Student: The target is a putative bacterial gamma-glutamylcyclotransferase, with this sequence: MENVFSYGTLQDPVIQQKLIGRTSKGAKASLNGFRREEIKIDNSIYWILVPDKNTIEKITGQVFEITTAELKAFDDYEGKEYKRSFVELNTGEAAWVYHQ

The starting binder is: QPNIDAVNLSPSEKTEIKSLLREIKELEAGEMSPDDREEVQEKYLRILKILKANGQEDLMDYYLEKMPKN

Tutor: The structures are computed, and every effect on binding comes from a calculation rather than an experiment.

Student: The first trial pairs M32Y with K69A, both in binder loops. Met32 has no steady contact, while Lys69 hydrogen-bonds through its backbone to the target's Thr9 and rests against its Tyr77. Is the result a stronger binder, a weaker one, or no different?

Tutor: A much weaker binder, the prediction says, with no reliable placement on the target. Losing the long lysine side chain is a plausible cause, but this trial cannot separate the two changes.

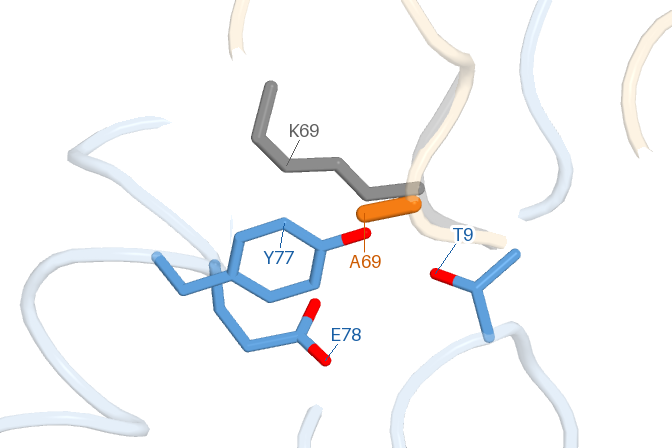
K69A beside the target's Thr9, Tyr77 and Glu78, with the old side chain gray, the new one orange and target residues blue. Throughout, dashed lines are the polar contacts of just the one model drawn; the text counts only contacts that most of the models share.

Student: Can you tell me whether K69E alone, at that same contact with the target's Thr9 and Tyr77, improves or worsens binding?

Tutor: It worsens predicted binding greatly, and the binder again has no dependable pose. The change puts a negative charge near the target's Glu78, so repulsion may contribute. We keep the starting design.

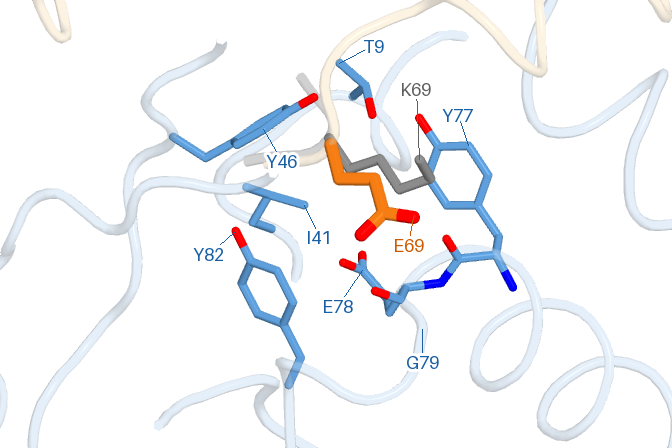
K69E among target residues including Thr9, Tyr77, Glu78 and Tyr82.

Student: Should I expect E28Q with K52F to boost binding? Glu28, in the binder's first helix, makes no lasting contact; Lys52, in its second, lies against the target's Gln17.

Tutor: Yes, a boost is predicted, and this becomes the running best. Phe52 touches the target's Val14 as well as Gln17, while Gln28 has no steady partner. The binder's Glu57 loses a backbone hydrogen bond to the target's Lys18. An aromatic ring covering valine could explain the gain, though neither change is tried alone.

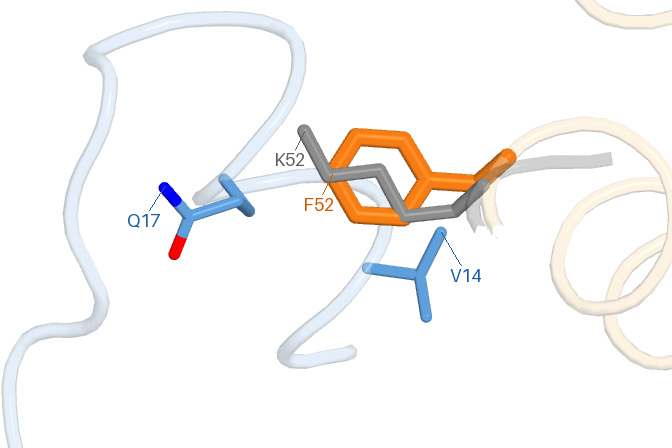
K52F with the target's Val14 and Gln17.

Student: Glu57, in the binder's third helix, still forms a salt bridge with the target's Lys18. How does E57R affect recognition?

Tutor: Recognition suffers in the model, so the change is dropped. Arg57 finds no stable contact, and a new salt bridge from the binder's Lys69 to the target's Glu81 does not compensate. A positive side chain probably sits poorly near Lys18.

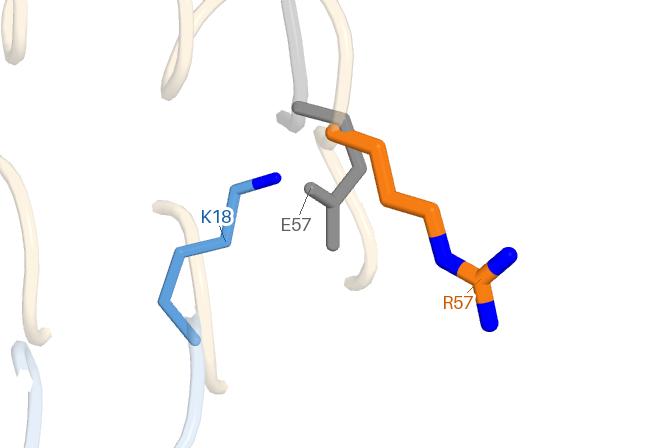
E57R with the target's Lys18.

Student: The binder's Met67, in the loop near its end, leans on the target's Thr9. What would you anticipate from M67G?

Tutor: A predicted improvement, which we carry forward. Gly67 only grazes the target's Tyr46, but other contacts shift. The binder's Gln28 hydrogen-bonds to the backbone of the target's Ile45, and its Gln41 and Leu45 reach the target's Gly8 and Thr9 respectively, while its Pro34 leaves the target's Trp47. Less bulk and a more flexible backbone may let the binder settle better.

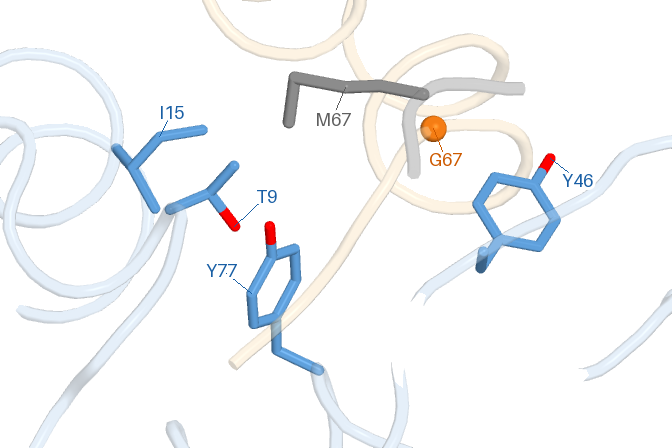
M67G with the target's Thr9, Ile15, Tyr46 and Tyr77.

Student: The binder's Lys69 now hydrogen-bonds to the target's Thr9 and the backbone of Tyr77, and nestles against Tyr77, Glu78 and Tyr82. Does K69Q raise, lower or preserve binding?

Tutor: It lowers predicted binding sharply, leaving no trustworthy pose, and is dropped. Glutamine is neutral, so repulsion cannot be the whole story. Alanine, glutamate and glutamine all lack lysine's reach and positive charge, which probably suit this aromatic, acidic site.

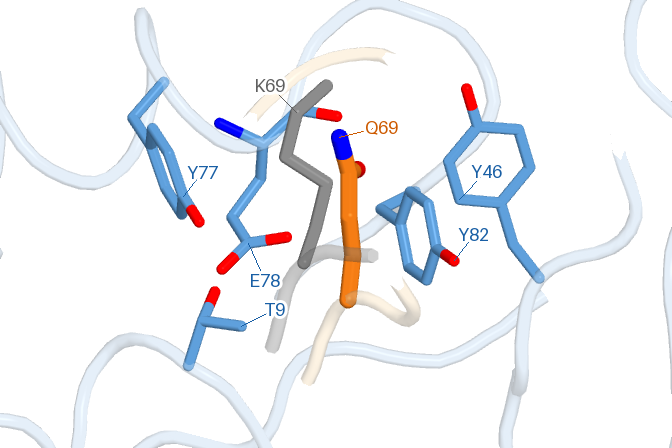
K69Q with the target's Thr9, Tyr46, Tyr77, Glu78 and Tyr82.

Student: Leu59, in the binder's third helix, has no regular contact with the target. Would you class L59I as stronger, weaker or unchanged?

Tutor: Unchanged, by the prediction, so leucine stays. Ile59 makes no steady contact either, and a similar hydrophobic residue presumably serves equally well.

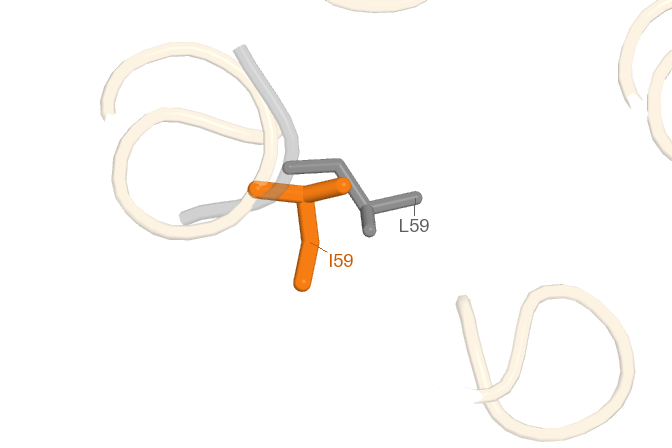
L59I, with no target residue close enough to be drawn.

Student: Does S19T improve or worsen binding? Ser19, in the binder's first helix, also lacks a steady target partner.

Tutor: Neither; it looks neutral in the model and is not kept. Thr19 stays off the interface, where an extra methyl group probably matters little.

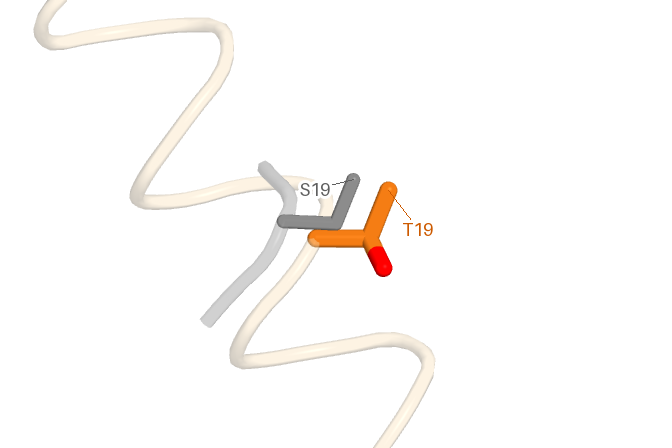
S19T, with no target residue near enough to show.

Student: Is a boost likely from E57D, at the binder's salt bridge to the target's Lys18?

Tutor: No, expect essentially no change; the running best stands. Asp57 keeps the bridge, although the binder's Lys69 loses its hydrogen bond to the backbone of the target's Tyr77. Either acid seems able to reach Lys18.

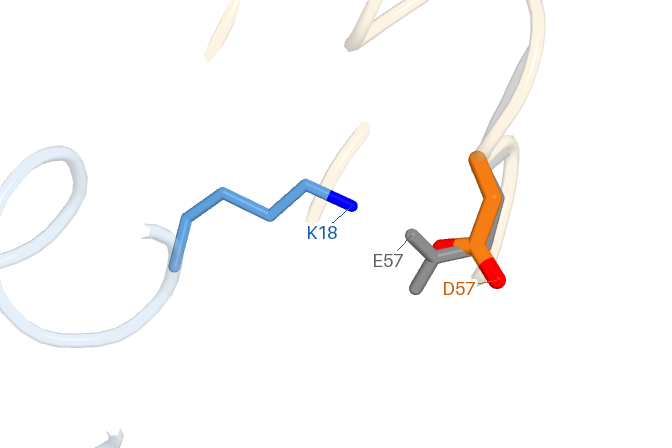
E57D with the target's Lys18.

Student: Arg37, in the binder's second helix, lies against the target's Glu38 and Trp47 and forms a salt bridge with Glu38. What does R37N do to recognition?

Tutor: Predicted recognition is essentially the same, and arginine stays. Asn37 retains only the Trp47 contact, which suggests the salt bridge adds little overall.

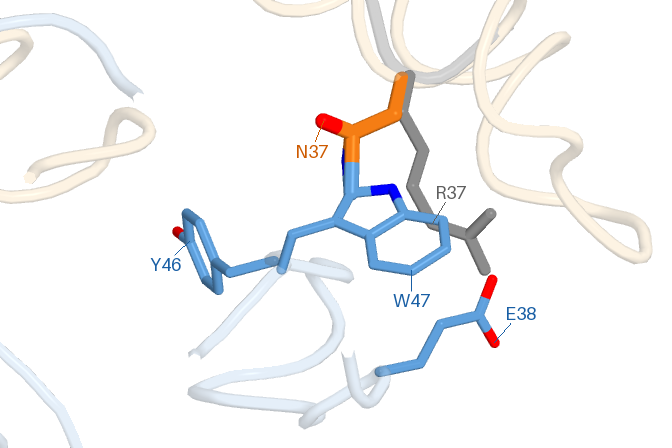
R37N with the target's Glu38, Tyr46 and Trp47.

Student: Lys66, in the binder's third helix, makes a backbone hydrogen bond to the target's Tyr46. What would you anticipate from K66R?

Tutor: Essentially no predicted change, so it is not adopted. Arg66 just brushes the target's Ser44 and Tyr46, without that bond. Another long, positive side chain seems acceptable, and the bond may be dispensable.

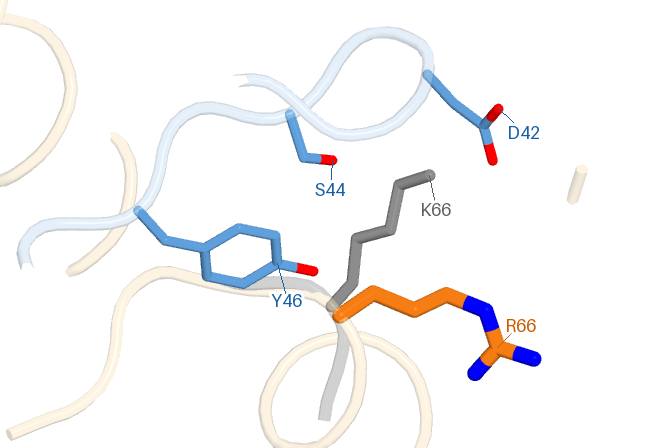
K66R with the target's Asp42, Ser44 and Tyr46.

Student: Do E57D and K66P together raise, lower or preserve binding? They replace the binder's acid that pairs with the target's Lys18 and the lysine bonded to the target's Tyr46.

Tutor: They lower predicted binding drastically, with no credible pose, and are discarded. E57D alone is neutral, so suspicion falls on proline. It lacks a backbone NH and restricts the chain, which could distort the helix end and misplace the following loop.

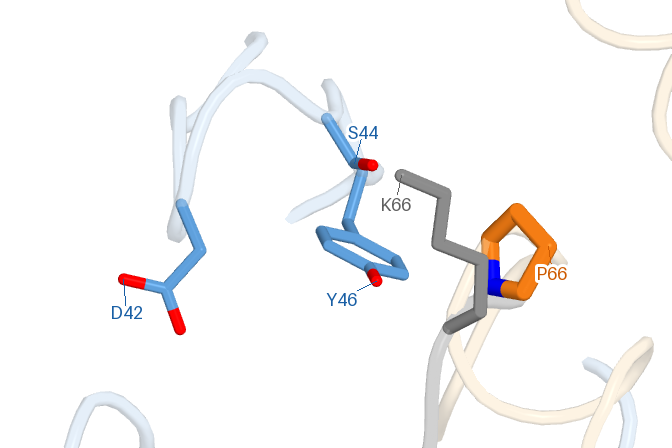
K66P with the target's Asp42, Ser44 and Tyr46.

Student: In that loop, the binder's Pro68 makes backbone hydrogen bonds to the target's Thr9 and Tyr77 and sits against Thr9 and Tyr46. Is the P68S binder stronger, weaker or the same?

Tutor: Far weaker in the prediction, with no settled placement, so proline stays. Its ring probably supplies both packing and a fixed backbone shape that flexible, polar serine cannot.

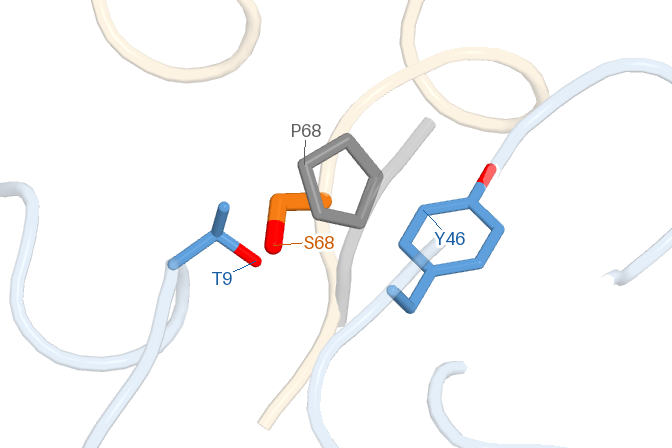
P68S with the target's Thr9 and Tyr46.

Student: Does R37H improve or worsen binding, given the binder's Arg37 bridges to the target's Glu38 and touches its Trp47?

Tutor: It improves predicted binding and becomes the running best. His37 hydrogen-bonds to Glu38 and lies against both Glu38 and Trp47, though the binder's Lys69 loses its bond to the backbone of the target's Tyr77. A compact ring may combine polar bonding and aromatic packing better than arginine or asparagine.

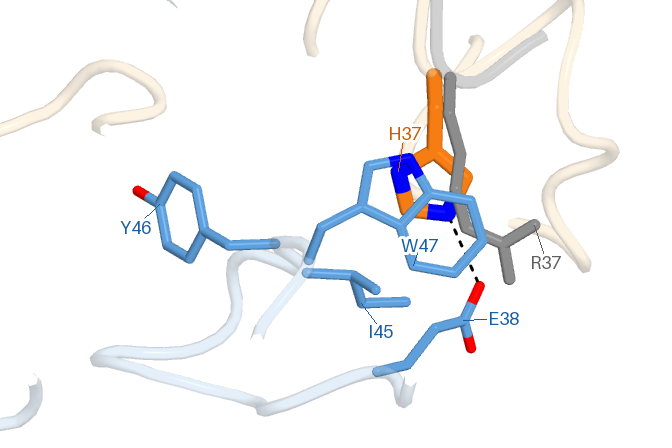
R37H with the target's Glu38, Ile45, Tyr46 and Trp47.

Student: With His37 in place, should I expect a boost from E57D? The binder's Glu57 still pairs with the target's Lys18.

Tutor: No, the prediction is again about level, and glutamate stays. Asp57 forms the same salt bridge, so side-chain length seems unimportant here.

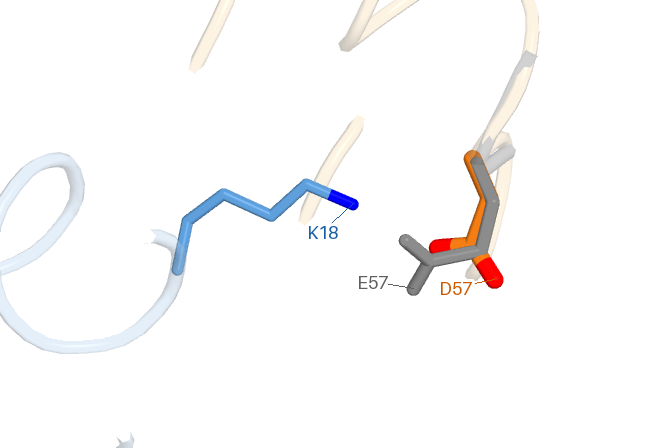
E57D beside the target's Lys18, in the binder carrying His37.

Student: Leu48, in the binder's second helix, only skims the target's Val14 and Ile15. How does L48Y affect recognition?

Tutor: Recognition improves in the model, and the change is kept. Tyr48 settles against Ile15, probably covering hydrophobic surface that leucine hardly reaches. The gain comes even though the binder's Leu45 leaves the target's Ile15 and its Glu57 loses the bridge to the target's Lys18.

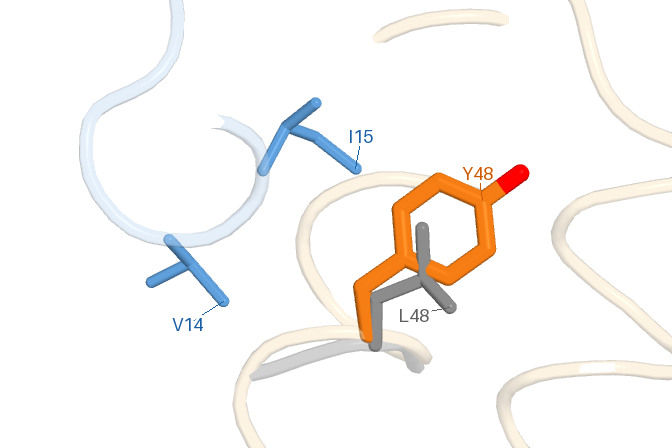
L48Y with the target's Val14 and Ile15.

Student: Which design is best overall?

Tutor: That one, predicted to bind far better than the start. It carries E28Q, R37H, L48Y, K52F and M67G: QPNIDAVNLSPSEKTEIKSLLREIKELQAGEMSPDDHEEVQEKYLRIYKILFANGQEDLMDYYLEKGPKN

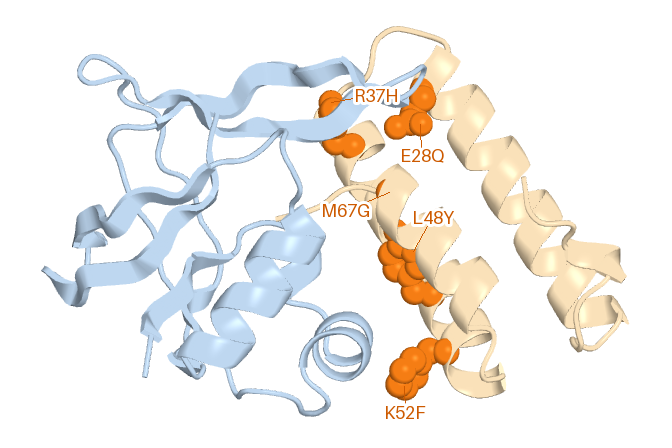
The whole final complex, with the target pale blue, the binder pale orange and side chains that differ from the start as orange spheres.

Student: So what does this target want from a binder?

Tutor: Above all, the predictions favor a well-shaped binder tail, with small, flexible Gly67, rigid Pro68 and long, positive Lys69. Together with the binder's Asn70, this stretch hydrogen-bonds to the target's Ser6 through Thr9 and meets its Tyr46, Tyr77, Glu78 and Tyr82.

They also favor rings along the binder's second helix: histidine at 37 for the target's Glu38 and Trp47, tyrosine at 48 for its Ile15, and probably phenylalanine at 52 for its Val14 and Gln17. The binder's Gln28 bonds to the target's Ser44 and Ile45, though its own contribution is untested. So are those of the binder's Gln41 and Leu45 against the target's Thr9, and its Met60, Asp61 and Leu64 around the target's Lys18.

The predictions argue against replacing the binder's Pro68 or Lys69, against arginine at 57, and probably against proline at 66. Conservative swaps away from the interface, as at 19 and 59, offer no predicted gain.